The starting design is an 82-residue minibinder that lays its second and third helices against a bacterial cell wall hydrolase SleB domain-containing protein. Every structure and binding outcome here comes from computation, with nothing measured.

Target sequence: MMSFIEGVLWLTLNIYHEARSEPQIGKLAVAHVTLNRALEKNQSVEEVVTAPYQFSWTFTKNSYLPREPEAFKECFRTALKAMISPDFTNGATYYHRKDIHPAWADSLTYVAQWGDHKFYRR

Starting design: DEKDEKIIKKRKREIKKESKEFKEEAKKPSDEDELIDLAAEALDVFFEFFKISNPEITFEFILAFMILILRAVYPALKKLKQ

Folding the sequences together gives this model.
Amino acid sequence: MMSFIEGVLWLTLNIYHEARSEPQIGKLAVAHVTLNRALEKNQSVEEVVTAPYQFSWTFTKNSYLPREPEAFKECFRTALKAMISPDFTNGATYYHRKDIHPAWADSLTYVAQWGDHKFYRR
Amino acid sequence: DEKDEKIIKKRKREIKKESKEFKEEAKKPSDEDELIDLAAEALDVFFEFFKISNPEITFEFILAFMILILRAVYPALKKLKQ
Repeated sequence: MMSFIEGVLWLTLNIYHEARSEPQIGKLAVAHVTLNRALEKNQSVEEVVTAPYQFSWTFTKNSYLPREPEAFKECFRTALKAMISPDFTNGATYYHRKDIHPAWADSLTYVAQWGDHKFYRR
Repeated sequence: DEKDEKIIKKRKREIKKESKEFKEEAKKPSDEDELIDLAAEALDVFFEFFKISNPEITFEFILAFMILILRAVYPALKKLKQ
């Protein structure tokens, strides 16, 4: 129970920072990337999300209240859904905005675009 | 705590077998989806109530309320996944 609760909380925060304006399917995909990374590294969601240089938002502590409560609610719904749902991303562990072309994408297997992001697996 | 992580990992493995169907079909409502929607609406009601009543609410109160929601919902979610 506590591991599930902590997973949902950290996943909610990560989705909110990484994908708050994305459609539901895009939010779910980002959530599954985070869960797939946790599984791959044998780490908790907290450990994945707070790892150095993974997500810059974890260095900021000045935001006490989400400025977009409707978006935050949707991130919470999405985190819950992701925790209990099948991974539909086929093992994706990387993503980037559709309008950039990172060099690492050339060496990975493209999975799909959901929302404004393209998703990749090893 | 460790048991919950193992349950989550087990569910993810089982769910991979069904991912092909998920890609092809429109998502259907389920009892799990209804519980998730209720949890999200409880948080939404909390935001609406406390925006009106207490504009100084802090992030810690939000987290505490989310924990209360999840404590209420988790047993039902676990039972449905059995």

Binder helix 2 sets I36, A40, L43 and F47 along the target stretch from P69 to I84, while its D33, D37, E41 and D44 form salt bridges with the target's K81, R77 and K73. Helix 3 presents F59, M66, I67, L70 and Y74 to a largely nonpolar surface that includes the target's F4, I5, V8, L9, L13, F72 and F76. Each mutant is built from and compared with the template, the best design so far.

## Mutant 1

The mutations are S to M at position 19, A to K at 40, D to N at 44 and K to E at 51. Of the original residues, only A40 and D44 hold steady contacts: A40 lies against target K73 and R77, and D44 pairs with K73.

This mutant is predicted to bind far worse, with no reliable pose. Adding a positive charge and removing a negative one beside the target's basic residues is a plausible cause.

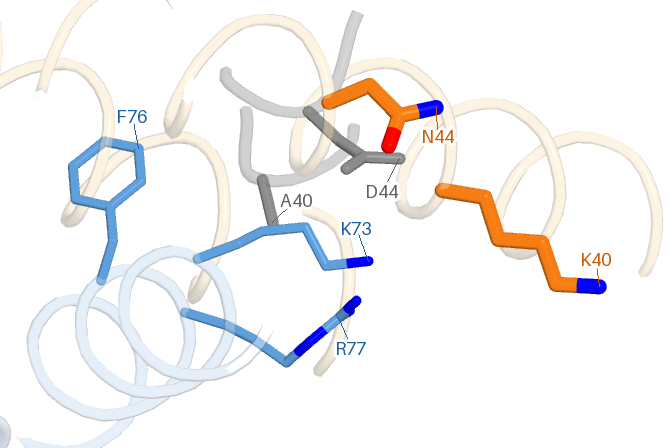
A to K at 40 and D to N at 44, overlaid on the template's pose near target K73, F76 and R77, with old side chains gray, new ones orange and target residues blue. In every panel, a dashed line is a polar contact in that particular model; a bond that most other predictions lack is treated as absent in the text.

## Mutant 2

This mutant combines F to L at position 22, E to V at 32, L to W at 43 and I to V at 67. Binder F22 has no steady target contact; E32 touches target I84, L43 meets F72 and F76, and I67 meets I5 and L9.

Predicted binding is much worse, and the placement becomes uncertain. Tryptophan may be too bulky for the space beside the target's phenylalanines, though the mutations cannot be separated.

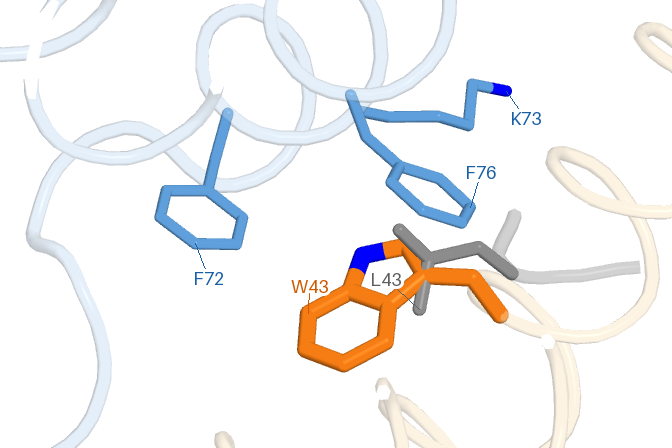
L to W at 43, with target F72, K73 and F76.

## Mutant 3

R changes to N at position 11, outside the interface, and L to Y at 70, where leucine nestles among target I5, V8, L9, F76 and L80.

The pair is predicted to bind far worse and yields no dependable complex. Position 70 is the likelier culprit, since a large ring with a polar hydroxyl may fit this nonpolar pocket poorly.

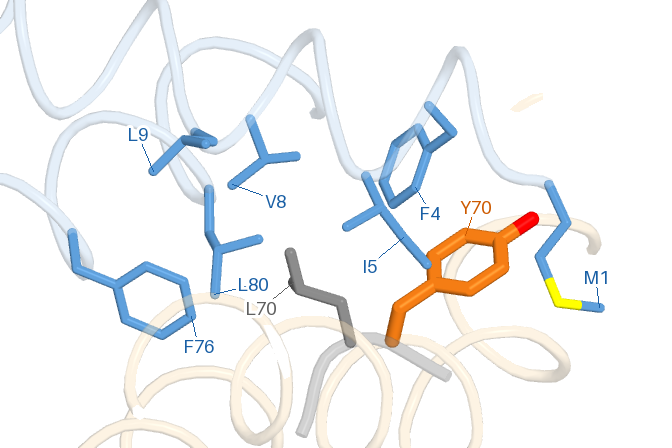
L to Y at 70, with target residues including I5, V8, L9, F76 and L80.

## Mutant 4

The mutations are K to R at position 9 and E to D at 60. Neither original residue touches the target consistently.

The mutant is predicted to bind about as well as the template, which is retained. The new side chains also stay clear of the target and preserve the old charges, which probably explains the tie.

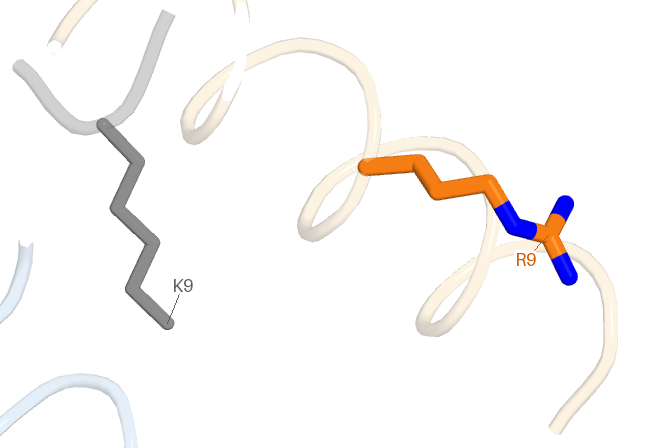
K to R at 9, with the old binder overlaid on the new pose and no target residue near enough to draw.

## Mutant 5

Here I becomes L at position 8, K becomes Q at 9, A becomes L at 39 and I becomes L at 57. Binder positions 8 and 9 lack steady contacts, A39 grazes target F76 and L80, and I57 rests on target L65.

The result is predicted to bind much worse, without a settled pose. One possibility is that position 39 has too little room for leucine.

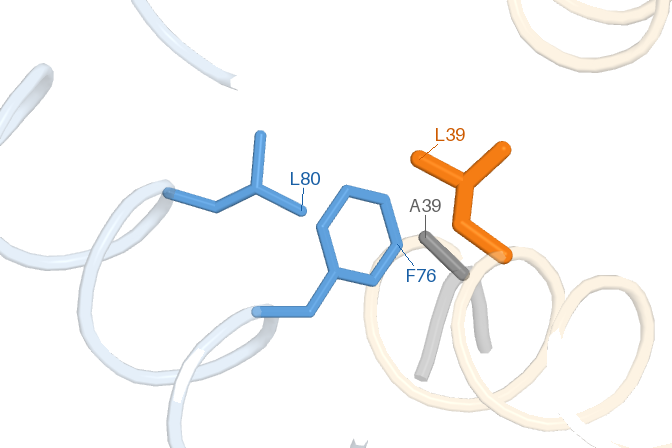
A to L at 39, with target F76 and L80.

## Mutant 6

The changes are D to E at position 1, D to Q at 33, D to L at 44 and L to A at 63. Binder D33 and D44 form salt bridges with target K81 and K73, L63 brushes target L9, and D1 has no regular partner.

Binding is predicted to be far worse, and no trustworthy arrangement emerges. Neutral side chains cannot maintain those salt bridges, which may account for the decline.

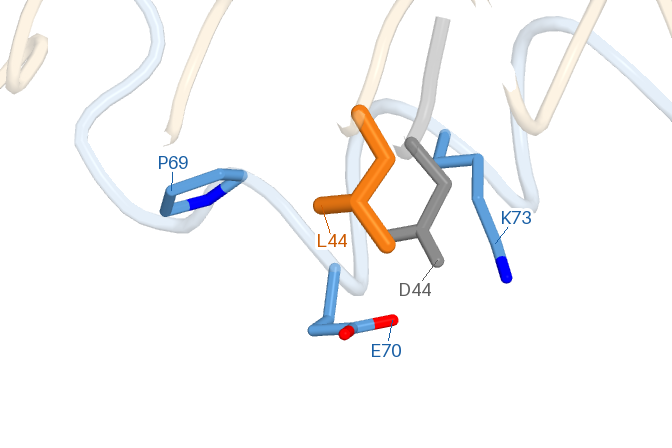
D to L at 44, with target P69, E70 and K73.

## Mutant 7

This mutant carries F to A at position 22, K to Y at 27, L to I at 70 and Y to D at 74. The first two sites are outside the interface. Binder L70 fills its nonpolar pocket, and Y74 covers target M1 and F4.

It is predicted to bind worse. Binder I70 reaches target F4 but loses L9 and L80, and D74 keeps only F4. Binder L77 gains target F4 and I84, apparently too little to offset the altered pocket fit and a charge beside nonpolar residues.

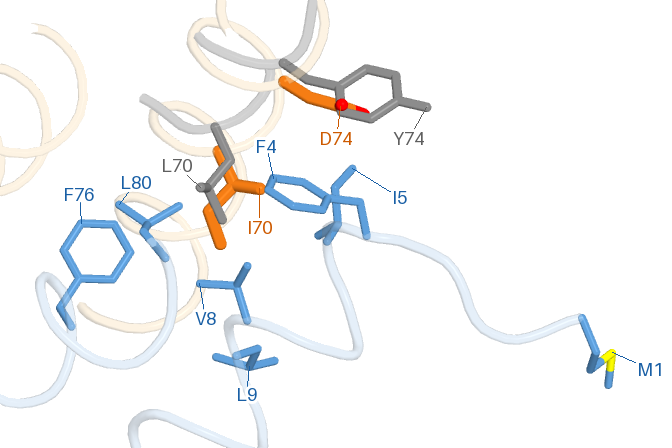
L to I at 70 and Y to D at 74, with target residues including M1, F4, V8, L9 and L80.

## Mutant 8

The mutations are F to I at position 22, D to L at 33, F to Y at 59 and M to F at 66. Binder F22 makes no steady contact, D33 pairs with target K81, F59 touches L13 and F72, and M66 sits among L9, T12, F72 and F76.

The prediction is for far worse binding, with the pose unresolved. The lost charge at 33 or a rigid ring replacing flexible methionine could each contribute.

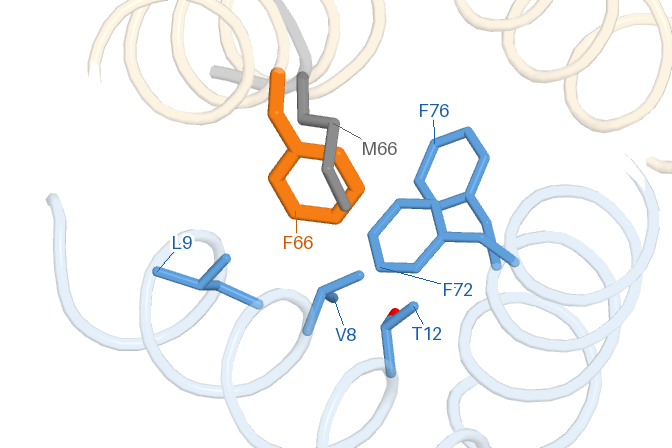
M to F at 66, with target V8, L9, T12, F72 and F76.

## Mutant 9

A changes to V at position 40, next to target K73 and R77, and F to M at 59, next to target L13 and F72.

This mutant is predicted to bind better and becomes the template. Binder V40 keeps the same neighbors, while M59 shifts to target P66 and forms a backbone-to-backbone hydrogen bond with S63. Binder A39, L63 and L77 now engage target F76, L13 and F4, respectively, although I69 leaves F76. Valine may fill its space more fully, and methionine may let helix 3 settle closer, but neither is tested alone.

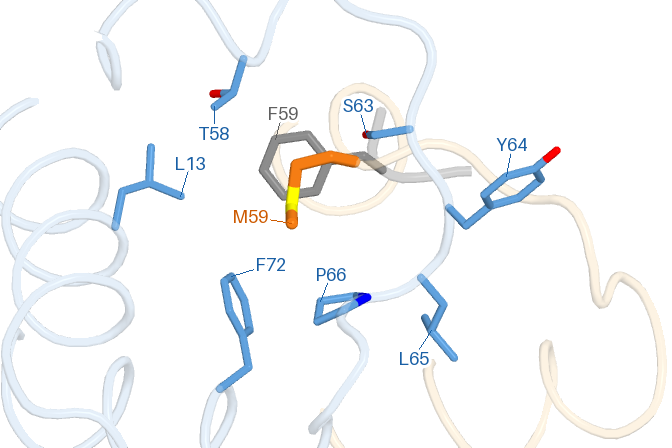
F to M at 59, with target residues including L13, S63, P66 and F72.

## Mutant 10

The changes are S to K at position 30, E to P at 32, M to W at 59 and L to F at 63. Binder S30 has no steady partner, E32 touches target I84, M59 engages S63 and P66, and L63 meets the target's L13 and F59.

Worse binding is predicted. Binder W59 spreads over target L13, Y64, P66 and F72, and F63 touches L9 and L13. However, P32 only skims target I84, and the hydrogen bonds to the backbones of target S63 and I84 disappear, which may outweigh the added packing.

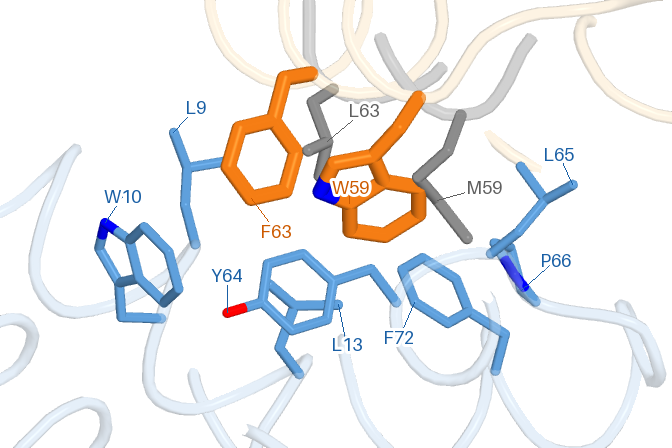
M to W at 59 and L to F at 63, with target residues including L9, L13, Y64, P66 and F72.

## Mutant 11

I becomes L at position 36, and D becomes W at 37. Binder I36 lies against target R77, L80, K81 and I84, while D37 forms a salt bridge with R77.

The mutant is predicted to bind far worse and cannot be placed with assurance. Trading the arginine's acidic partner for a bulky neutral ring is a likely cause, though the reshaped side chain at 36 may also matter.

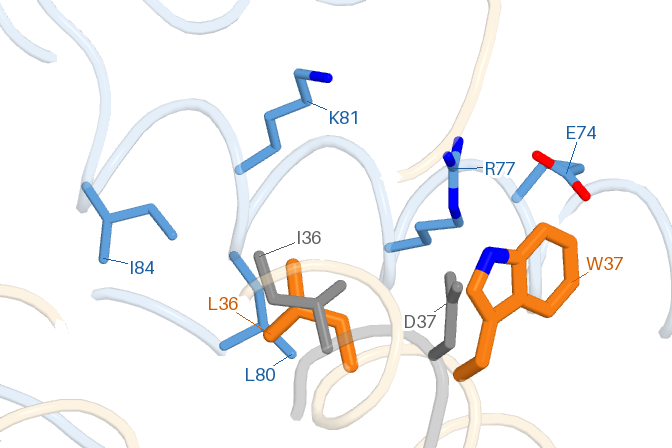
I to L at 36 and D to W at 37, with target E74, R77, L80, K81 and I84.

## Mutant 12

The mutations are A to V at position 39, which touches target F76, and E to D at 60, which only grazes the target's F59.

Predicted binding is much worse. Binder V39 adds target L80, but L63 loses target L13, L70 loses L9, and D60 has no steady contact. Because the change at 60 was tolerated in mutant 4, the likelier explanation is that valine wedges the surfaces apart, consistent with leucine at 39 in mutant 5.

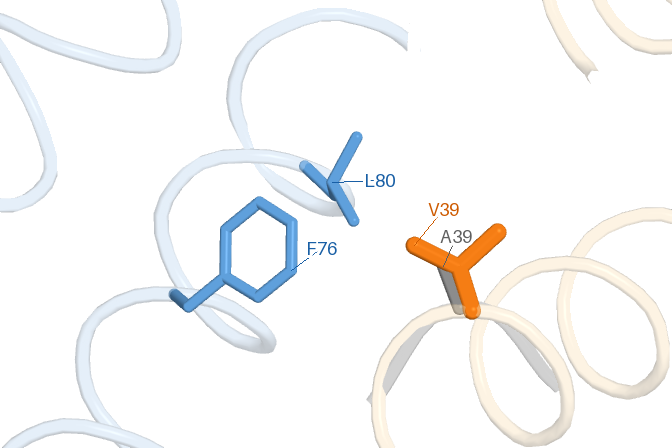
A to V at 39, with target F76 and L80.

## Mutant 13

This mutant combines I to V at position 57, T to D at 58, L to F at 63 and I to T at 67. Binder I57 rests on target L65, T58 brushes S63, L63 meets L13 and F59, and I67 meets I5 and L9.

The combination is predicted to bind better, and the new template carries all four mutations. Binder F63 spans target L9, W10 and L13, T67 keeps I5, V57 skims L65, and D58 skims K61 and L65. Binder M59 gains target L13, I62 trades L65 for F72, L43 gains K73, and L70 loses L9. The ring at 63 may cover this nonpolar patch well, but it also appeared in mutant 10, so any benefit seems to depend on the accompanying changes.

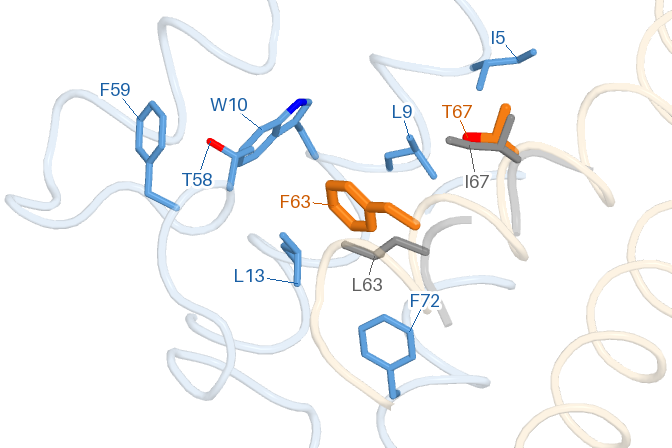
L to F at 63 and I to T at 67, with target residues including I5, L9, W10 and L13.

## Mutant 14

V changes to A at position 57 and R to I at 71. Both original contacts are light: V57 with target L65, and R71 with target M1, M2 and I5.

This version is predicted to bind worse. Binder A57 still grazes target L65, and I71 grazes only I5. Binder M59 loses target L13 while I62 regains L65. These small shifts do not clearly explain the decline.

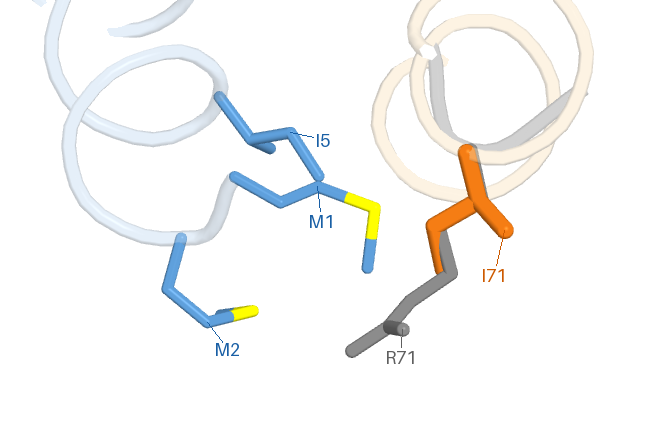
R to I at 71, with target M1, M2 and I5.

## Mutant 15

The mutations are F to M at position 47 and M to W at 66. Binder F47 covers target P66, P69 and F72, and M66 sits among L9, T12, F72 and F76.

The pair is predicted to bind worse than the template. Binder W66 keeps those neighbors and adds target V8, but M47 and I62 lose target P66, M59 loses L13, and L43 loses K73. Despite some new contacts elsewhere, the larger ring at 66 or the missing ring at 47 probably unsettles the fit.

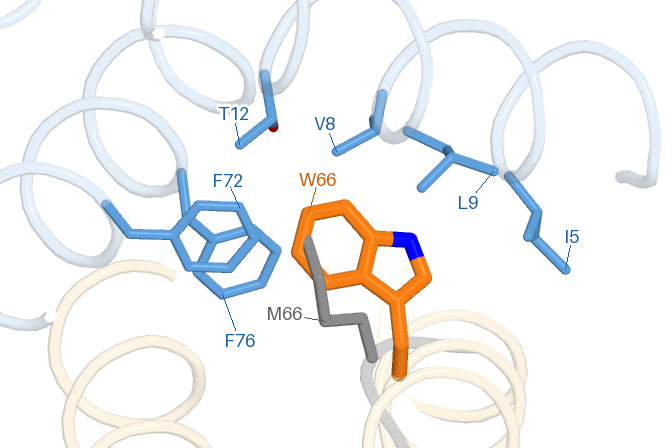
M to W at 66, with target I5, V8, L9, T12, F72 and F76.

## Mutant 16

F becomes V at position 63, which contacts target L9, W10 and L13, and L becomes E at 70, which contacts target I5, V8, F76 and L80.

Far worse binding is predicted, with no credible pose. Valine offers less nonpolar surface, and glutamate would have to bury a charge in a hydrophobic pocket; either could be responsible.

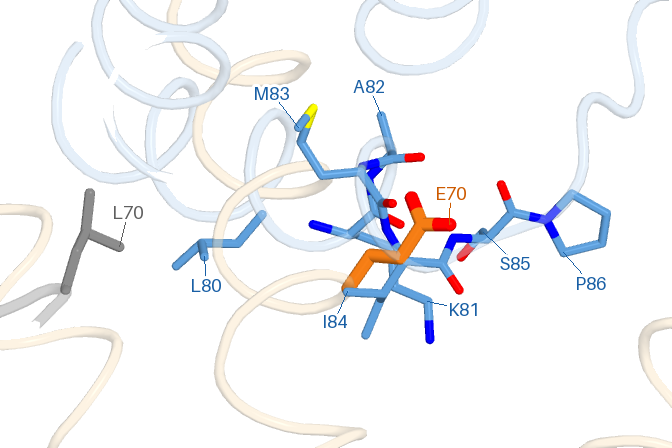
L to E at 70, overlaid on the template's pose, with target residues including L80, M83 and I84.

## Mutant 17

The changes are E to V at position 32, L to K at 43, I to A at 52 and L to T at 70. Binder E32 touches target I84, L43 meets F72, K73 and F76, I52 meets L65 and R67, and L70 occupies its pocket.

The mutant is predicted to bind much worse, and its position on the target is unclear. Likely reasons include a positive charge beside target K73 and reduced nonpolar packing at 52 and 70.

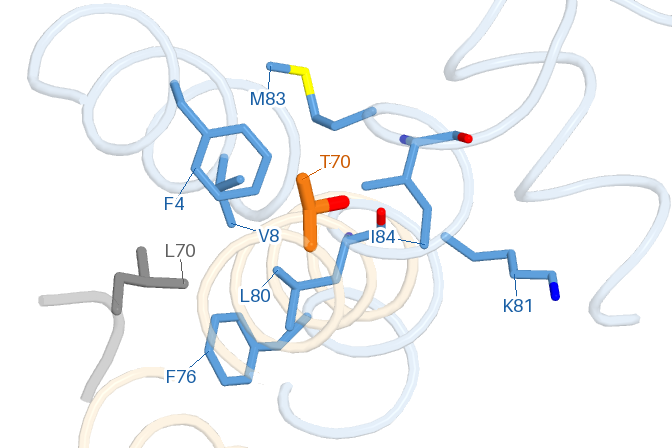
L to T at 70, overlaid on the template's pose, with target residues including F4, V8, F76 and L80.

## Mutant 18

F changes to Y at position 47, against target P66, P69 and F72, and T to V at 67, against target I5.

These mutations give a design predicted to bind worse. Binder V67 keeps target I5, whereas Y47 touches L65 and P69 and leaves P66 and F72. Binder V57 and I62 gain target L65, but I62 loses P66 and F72, M59 loses L13, and E48 approaches the like-charged target E70. The added hydroxyl may displace the ring and its neighbors.

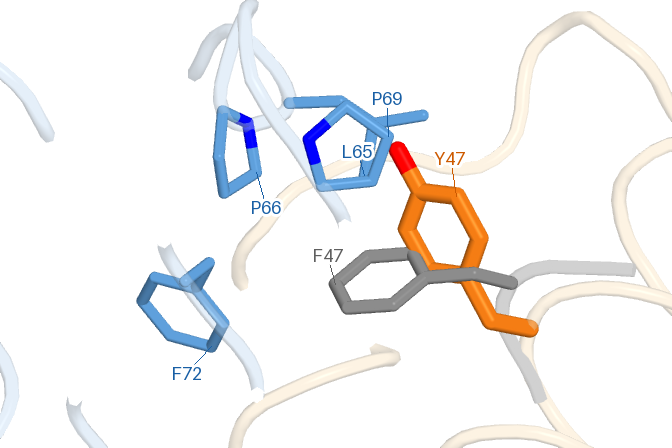
F to Y at 47, with target L65, P66, P69 and F72.

## Mutant 19

The mutations are D to E at position 33, the partner of target K81, and M to V at 66, which touches target L9, T12, F72 and F76.

Binding is predicted to be far worse. Binder E33 preserves the salt bridge and V40 gains target F76, but V66 loses target T12 and F72. Valine is probably too short to fill the site.

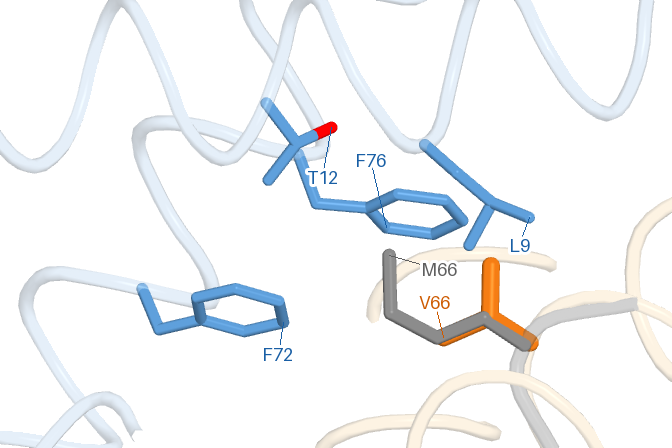
M to V at 66, with target L9, T12, F72 and F76.

## The final design

Mutant 13 is the best design overall and is predicted to bind far better than the start, with a well-defined modelled interface. It carries V40 and M59 from mutant 9, together with V57, D58, F63 and T67.

Final sequence: DEKDEKIIKKRKREIKKESKEFKEEAKKPSDEDELIDLAVEALDVFFEFFKISNPEVDMEFIFAFMTLILRAVYPALKKLKQ

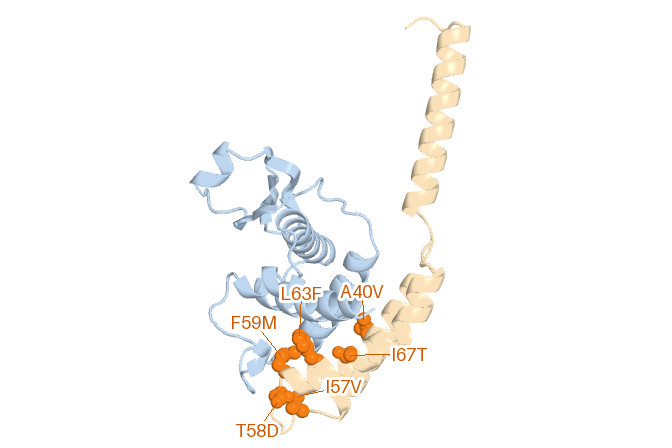
The final complex, with the target pale blue, the binder pale orange and side chains that differ from the start shown as orange spheres.

## What the target wants

The predictions favor a closely fitted nonpolar core, although combined mutations leave individual contributions uncertain. On binder helix 3, leucine suits position 70, among target I5, V8, F76 and L80, and long, flexible methionine suits 66, among L9, T12, F72 and F76. No mutant replacing either is predicted to bind as well. The best design extends this packing with M59 on target L13 and Y64, F63 on L9, W10 and L13, and Y74 on M1 and F4.

On helix 2, the predictions favor I36, a small alanine at 39, valine at 40, L43 against the target's phenylalanines and F47 against its P66, P69 and F72. Acidic side chains at 33, 37 and 44 complement target K81, R77 and K73.

They argue against removing those acids, placing lysine near target K73, enlarging position 39, and putting polar or charged groups at 70. Extra bulk is no guarantee of better predicted binding, since a side chain can gain contacts while its neighbors lose theirs.